Student: Which surface of the target, a response regulatory domain-containing protein from Pseudobdellovibrionaceae, does this antibody Fv cover?

Target: MVRYIIADDAPFIHEIIKNVMPEGMFEHVGSAYNGLEAIDLVKRTLPDVVFLDFVMPAKSGVEAITEMKQIWPDLKIIGVSTVDNTGIIQMAMRNGMNTFLEKPFTKDTLFEALATVGYVVNSHQKMKESV

Starting Fv: VH: EVQLVQSGPELKKPGASVKVSCKASGYTFRYSFINWVRQAPGQGLEWMGWILVKTGKPTYADDFKGRFVFSLDTSVSTAYLQISSLKAEDTAVYYCERVDNFDNWGQGTLVTVSS VL: DIQVTQSPSSLSASVGDRVTITCITSTDEDFTMNWYQQKPGKVPKLLISGASYLLPGVPSRFSGSGSGTDFTLTISSLQPEDVATYYCLQSGEYSSTFGQGTKVEIK

This is the structural model for those sequences.
Amino acid sequence: MVRYIIADDAPFIHEIIKNVMPEGMFEHVGSAYNGLEAIDLVKRTLPDVVFLDFVMPAKSGVEAITEMKQIWPDLKIIGVSTVDNTGIIQMAMRNGMNTFLEKPFTKDTLFEALATVGYVVNSHQKMKESV
Amino acid sequence: EVQLVQSGPELKKPGASVKVSCKASGYTFRYSFINWVRQAPGQGLEWMGWILVKTGKPTYADDFKGRFVFSLDTSVSTAYLQISSLKAEDTAVYYCERVDNFDNWGQGTLVTVSS
Amino acid sequence: DIQVTQSPSSLSASVGDRVTITCITSTDEDFTMNWYQQKPGKVPKLLISGASYLLPGVPSRFSGSGSGTDFTLTISSLQPEDVATYYCLQSGEYSSTFGQGTKVEIK
């Protein structure tokens, strides 16, 4: 089971992601609603994947990425953001963010982001409907 | 395996144009940045700018606004650097680099501008 | 308009020596600092990201430190394979800037 966490201050984003993720392949192991909680959650759970809203505020997002990678170098970080801040996205990627998922996202773009970090979703798997 | 494969060396006269290609493979091209970096013979590295593949939006360093144009052909996962009105001082190796923390560079393309 | 001043421009040291290379930026505003190694005839190689994160596979004798405007790459015990030119890269929201480079040689 691929273990993942969600770090976003908007509770509905957590529900959208959980509803889309294939339950037979992925296990939700925690949610964080700010950057400090996210870092602590990585320490406690050592997940395979984090969905991280690094735009809130963008500066603390890049610092959180660096700290998460120092704690858990094998962590895959999918930044969840708009693409309006291309320079900030680049800074995040240079510091360990593995890819990004543009808001708003679909099931297909979420699965593409997972594939980018090495987790290909099996098309025969049963999963909940997305929004 | 991530690879960036650049086009071969170019010999040009002043005033001509050149287009360097950088073909990417082994990763999702759409969600990446490509940097362009110049190194003149015996000189240091110079950042020229970047392009976000998903939007095609380039950002240029101040010294590279004008004659230097970044572009993409996403159908073949390729980034391009075009240099117009070539000058002798444009003689350099031109690198493409995929922005990440795993350090993916093209092999470099030597462009020589001489009369 | 961000400037990065890297020093020294060159140095020569013996095997086993501690080597320190510095980059000073013209701004303390938000950016990241990376360090690259370029051996003669080779493409650049990223050693350190985010000022202090050592990339996987990079020898532990390399370390990075610093904050604000002052950043340092240290080689704790210089080895023959470390003969190269080293560059810092300051990356900000709107631009990136390489330092001028430091050529490291064995005495």
């Amino acid at each position: 089971m691929v273990r993942y966490i969600i770090a976003d201050d908007a509770p509905f984003i957590h529900e959208i992601i959980k509803n889309v993720m294939p339950e037979g392949m992925f296990e939700h192991v925690g949610s964080a609603y700010n950057g400090l909680e996210a870092i602590d959650l990585v320490k406690r759970t050592l997940p395979d994947v984090v969905f991280l809203d690094f735009v809130m505020p963008a500066k603390s997002g890049v610092e959180a990425i660096t700290e998460m990678k120092q704690i858990w170098p094998d962590l895959k970080i999918i930044g969840v953001s708009t693409v309006d801040n291309t320079g900030i996205i680049q800074m995040a990627m240079r510091n360990g963010m593995n890819t990004f998922l543009e808001k708003p996202f679909t099931k297909d773009t979420l699965f593409e982001a997972l594939a980018t970090v090495g987790y290909v979703v099996n098309s025969h798997q049963k999963m909940k409907e997305s929004v | 395996e991530v690879q960036l494969v650049q086009s071969g060396p170019e010999l040009k006269k002043p005033g001509a144009s050149v287009k360097v290609s950088c073909k990417a493979s082994g990763y999702t091209f759409r969600y990446s940045f490509i940097n362009w970096v110049r190194q003149a013979p015996g000189q240091g590295l110079e950042w020229m700018g970047w392009i976000l593949v998903k939007t095609g939006k380039p950002t240029y360093a101040d010294d590279f606004k004008g004659r230097f144009v970044f572009s993409l052909d996403t159908s073949v996962s390729t980034a391009y650097l075009q240099i117009s009105s070539l000058k002798a001082e444009d003689t350099a190796v031109y690198y493409c680099e995929r922005v990440d923390n795993f350090d993916n560079w093209g092999q470099g393309t030597l462009v020589t501008v001489s009369s | 308009d961000i400037q990065v001043t890297q020093s020294p421009s060159s140095l020569s040291a013996s095997v086993g020596d501690r080597v320190t290379i510095t980059c000073i930026t013209s701004t303390d505003e938000d950016f990241t600092m990376n360090w690259y190694q370029q051996k003669p005839g080779k493409v650049p190689k990223l050693l350190i990201s985010g000022a202090s994160y050592l990339l996987p596979g990079v020898p532990s004798r390399f370390s990075g430190s610093g904050s604000g405007t002052d950043f340092t790459l240290t080689i704790s015990s210089l080895q023959p394979e470390d003969v190269a030119t080293y560059y810092c890269l300051q990356s900000g929201e709107y631009s990136s800037t390489f330092g001028q480079g430091t050529k490291v040689e064995i005495k």

Tutor: Mainly the helix from T86 to N95 and the neighboring strand bearing F100 and E102. Binder residues carry H: or L: for heavy or light chain, target residues have no prefix, and numbering is sequential along each chain. All structures and binding effects here come from computation, not measurement.

Student: In CDR-H3, H:V99 rests against Q90, M93 and R94. What does H:V99W do?

Tutor: It is predicted to be deleterious. Tryptophan hydrogen-bonds to the M93 backbone but leaves Q90, while H:T28 loses T116 and H:N101 loses G96. The large ring probably disturbs the fit.

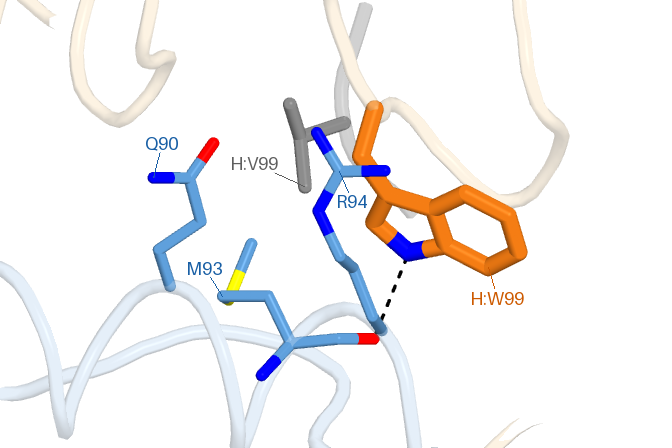
H:V99W beside Q90, M93 and R94, with the old side chain gray, the new one orange and target residues blue. The close-ups each come from a single predicted structure, whose polar contacts are dashed; some don't hold up in repeat predictions, and the text doesn't count them.

Student: L:E93, in CDR-L3, lies against I88. How does L:E93V fare?

Tutor: The variant is a poorer predicted binder. Valine keeps I88 and adds M91, and L:N34 meets R94, so the contacts don't explain the loss. This spot may prefer a polar side chain.

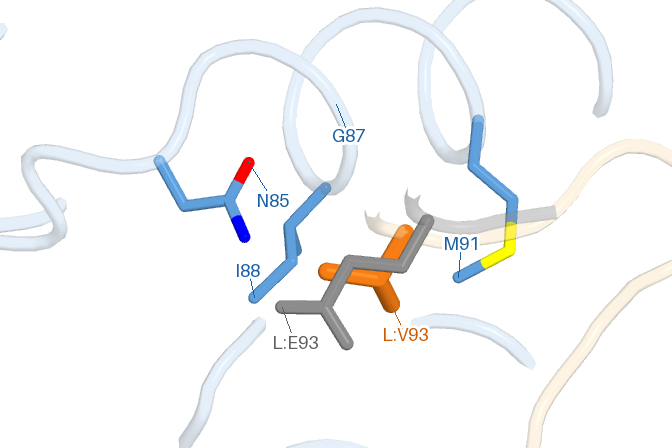
L:E93V with N85, G87, I88 and M91.

Student: And L:T32V, where the CDR-L1 threonine touches M91?

Tutor: That is predicted to be neutral. Valine has a similar shape and also touches M91, suggesting the hydroxyl adds little.

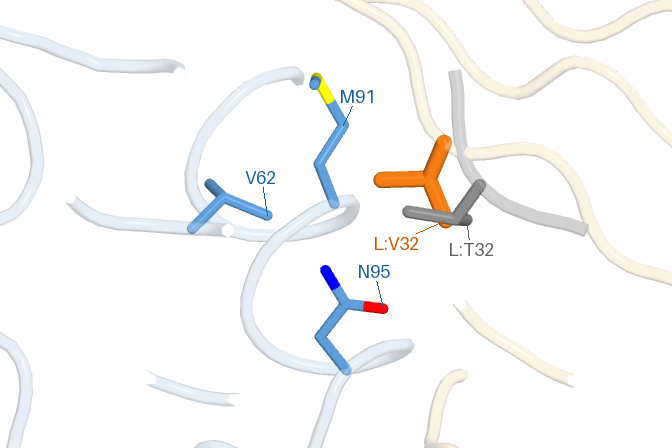
L:T32V with V62, M91 and N95.

Student: L:L89 in CDR-L3 only grazes R94. What about L:L89V?

Tutor: Predicted binding stays about level. The shorter valine makes no lasting target contact, but there was probably little to lose.

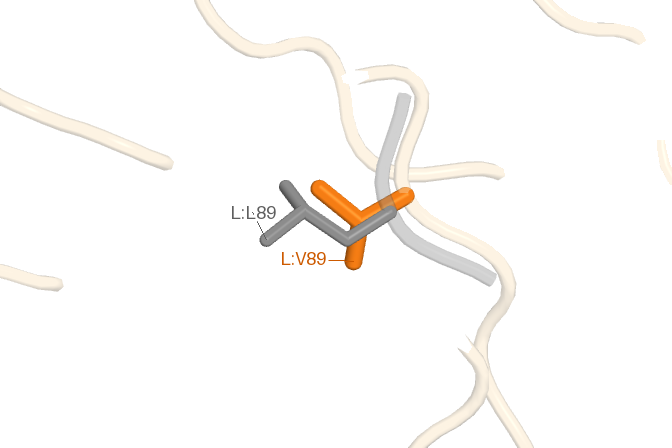
L:L89V, with the old binder laid onto the new pose and no target residue close enough to draw.

Student: H:Y31 in CDR-H1 leans on F100 and E112. What happens with H:Y31F?

Tutor: The change is predicted to be neutral. Phenylalanine keeps both partners, so the ring seems to suffice, although H:N35 loses its hydrogen bond to Q90.

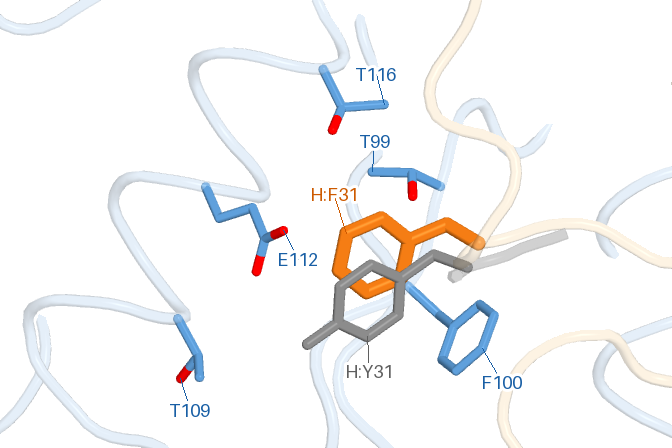
H:Y31F with T99, F100, T109, E112 and T116.

Student: What of L:S91A, at a CDR-L3 serine that brushes M91 and R94?

Tutor: It is expected to bind about as well. Alanine makes the same faint contact, so the hydroxyl appears dispensable in this pose. The starting design remains the running best.

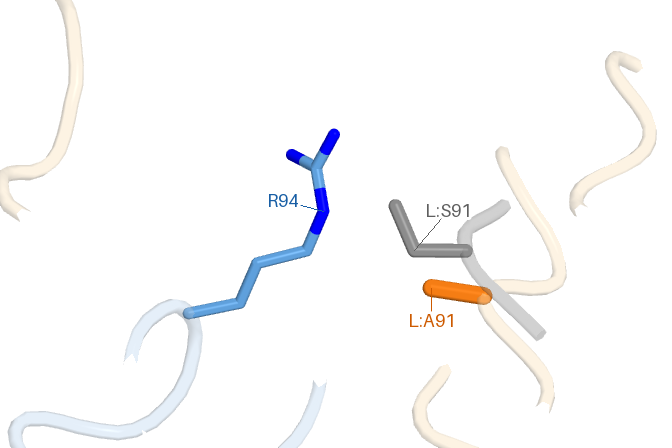
L:S91A beside R94.

Student: H:D100 in CDR-H3 hardly reaches M93 and R94. How does H:D100S do?

Tutor: It is expected to be a much stronger binder and becomes the running best. Serine is just as marginal a contact, so the difference shows elsewhere. H:N101 meets N95, L:E93 meets G87, and L:S91 hydrogen-bonds to Q90. Meanwhile H:W50 leaves G87, and the hydrogen bonds from H:N35 to Q90 and L:G50 to N95 disappear. Perhaps dropping the charge lets the loop settle differently, though the contacts don't establish why.

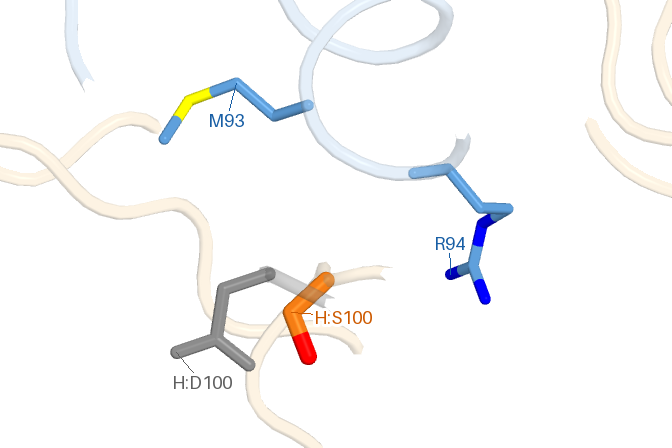
H:D100S with M93 and R94.

Student: On that background, H:K54 in CDR-H2 touches F100 and forms a salt bridge with E102. What does H:K54Y do?

Tutor: It is predicted to be highly beneficial, and joins H:D100S in the running best. Tyrosine lies against V83, F100 and E102 and hydrogen-bonds to E102. Its ring likely covers the nonpolar patch while its hydroxyl satisfies the acid. Elsewhere, L:S91 switches its hydrogen bond from Q90 to R94, L:E93 forms one with N85, and H:V99 leaves M93.

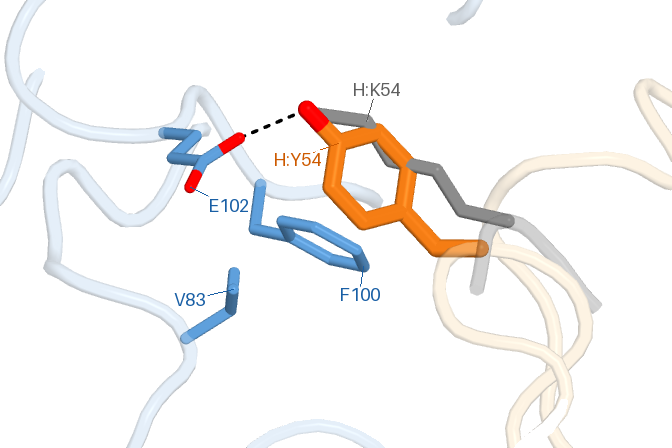
H:K54Y with V83, F100 and E102.

Student: L:D30 in CDR-L1 now sits near E63, another acid. What about L:D30L?

Tutor: The predicted effect is neutral. Leucine removes the like-charge pairing and touches A58, K59 and M91. That sounds helpful, and the contacts don't reveal why no gain follows.

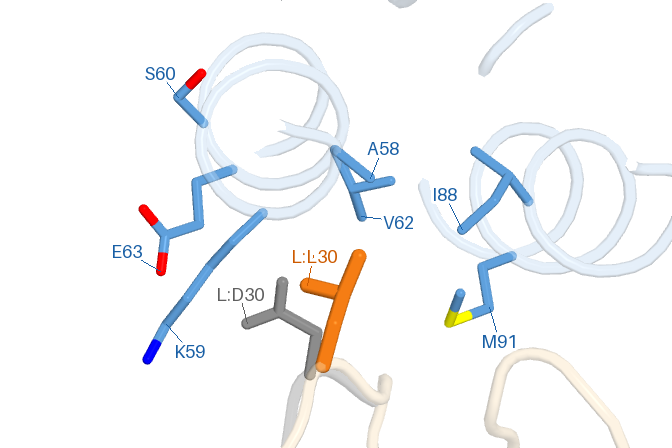
L:D30L with A58, K59, S60, V62, E63, I88 and M91.

Student: L:T32 now contacts R94 and N95, hydrogen-bonding to the latter. How does L:T32V fare in this setting?

Tutor: It is neither a better nor a poorer predicted binder. Valine touches M91 and N95 without that bond. The backbone hydrogen bond between H:N101 and M93 also goes, as does the bond from L:S52 to Q70. Nonpolar contact may compensate.

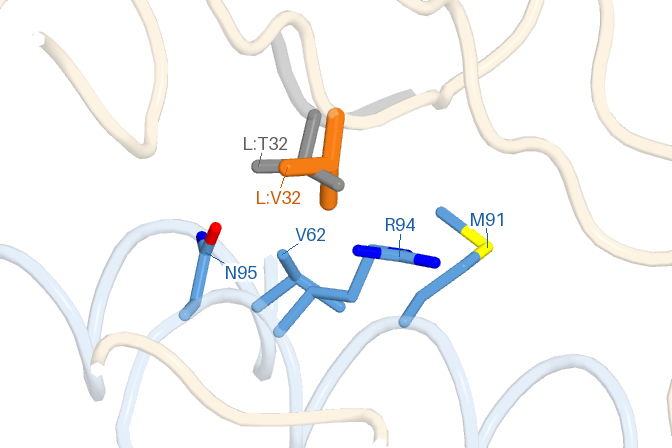
L:T32V with V62, M91, R94 and N95.

Student: H:R30 in CDR-H1 makes a salt bridge with E112. What comes of H:R30K?

Tutor: Little difference in binding is expected. Lysine keeps the bridge, and H:V99 regains M93. Either positive side chain seems to serve.

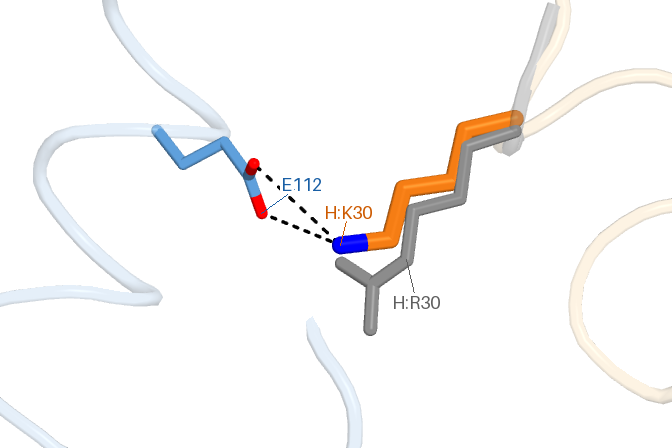
H:R30K beside E112.

Student: L:G92 in CDR-L3 skims G87, Q90 and M91. And L:G92I?

Tutor: That is expected to be a weaker binder. Isoleucine still only skims those residues. A branched side chain may strain a loop shape that glycine allows, though the contacts don't show this.

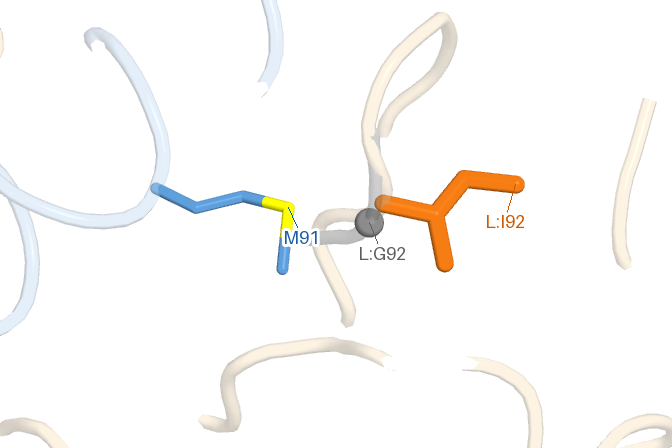
L:G92I beside M91.

Student: L:Y53 in CDR-L2 lightly touches K69, Q70 and P73. What does L:Y53W do?

Tutor: It is predicted to be neutral. Tryptophan finds no stable partner, so this position is probably peripheral. L:S49 gains a hydrogen bond to the R94 backbone, while L:S52 loses its bond to Q70.

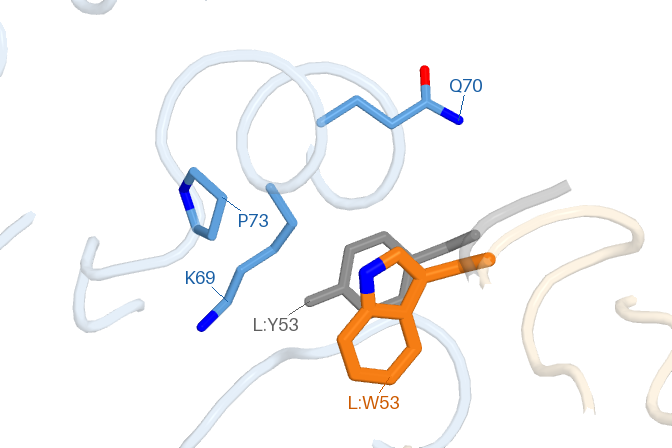
L:Y53W with K69, Q70 and P73.

Student: What about L:T32A, at the threonine contacting R94 and bonded to N95?

Tutor: Predicted binding is essentially unchanged. Alanine keeps R94 and gives up N95, and L:S91 hydrogen-bonds to Q90. Together with the valine variants, this suggests the hydroxyl is optional.

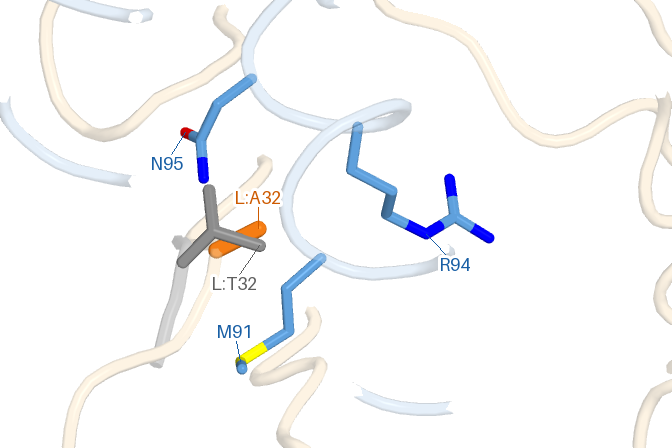
L:T32A with M91, R94 and N95.

Student: H:Y54 covers V83, F100 and E102, with a hydrogen bond to E102. How does H:Y54I compare?

Tutor: It is a far poorer predicted binder. Isoleucine still touches F100 and E102 but loses V83 and the hydrogen bond. H:F33 also leaves M93, while L:S49 bonds to the R94 backbone. Lysine paired with the acid and isoleucine offers nonpolar bulk, but tyrosine seems to excel by combining a broad ring with a polar tip.

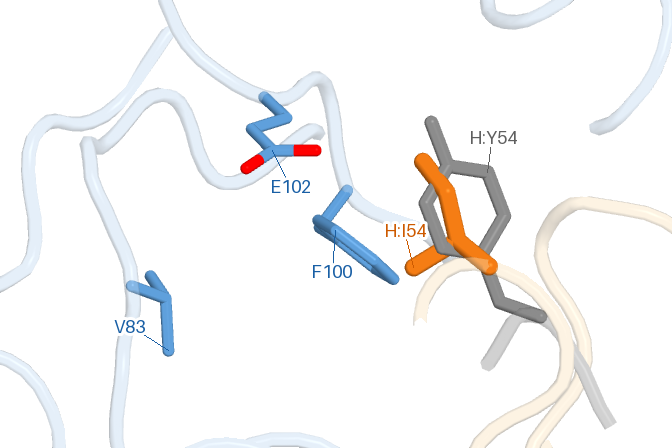
H:Y54I with V83, F100 and E102.

Student: L:F31 in CDR-L1 has only a glancing contact with M91. What happens with L:F31P?

Tutor: The change is predicted to be neutral. Proline touches K59, and contacts appear between H:V99 and M93, L:N34 and R94, and L:Y53 and Q70. H:N101 loses its backbone bond to M93. These shifts may roughly cancel.

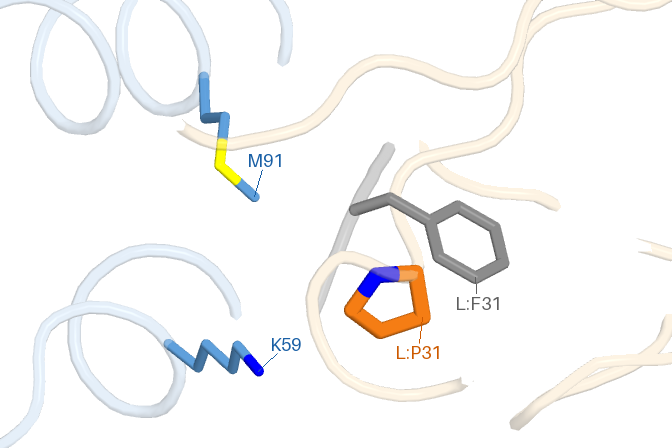
L:F31P with K59 and M91.

Student: Which design comes out best overall?

Tutor: The one carrying just H:D100S and H:K54Y. It is expected to be a much stronger binder than the start, and its interface is modelled with confidence.

Final Fv: VH: EVQLVQSGPELKKPGASVKVSCKASGYTFRYSFINWVRQAPGQGLEWMGWILVYTGKPTYADDFKGRFVFSLDTSVSTAYLQISSLKAEDTAVYYCERVSNFDNWGQGTLVTVSS VL: DIQVTQSPSSLSASVGDRVTITCITSTDEDFTMNWYQQKPGKVPKLLISGASYLLPGVPSRFSGSGSGTDFTLTISSLQPEDVATYYCLQSGEYSSTFGQGTKVEIK

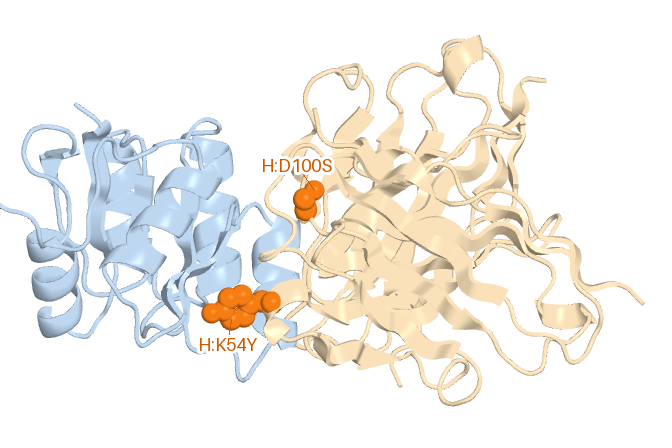
The whole final complex, with the target pale blue, the binder pale orange and side chains that differ from the start as orange spheres.

Student: So what does this target want from a binder?

Tutor: The predictions favor tyrosine at H:54, spanning V83 and F100 and bonding to E102, and serine over aspartate at H:100. They support a compact valine at H:99, an aromatic ring at H:31 against F100, and a positive charge at H:30 for E112. In CDR-L3 they favor glycine at L:92 and glutamate at L:93, which reaches N85.

The modelled interface also rests on H:F33, H:W50 and H:L52 along the helix, and on H:E97 and L:Y36 holding R94, though no variant tests these. CDR-L1 tolerates varied changes without predicted gain.

The predictions argue against tryptophan at H:99, isoleucine at H:54 or L:92, and valine at L:93. On this surface, they favor nonpolar bulk where it fits and preserves the polar pairing.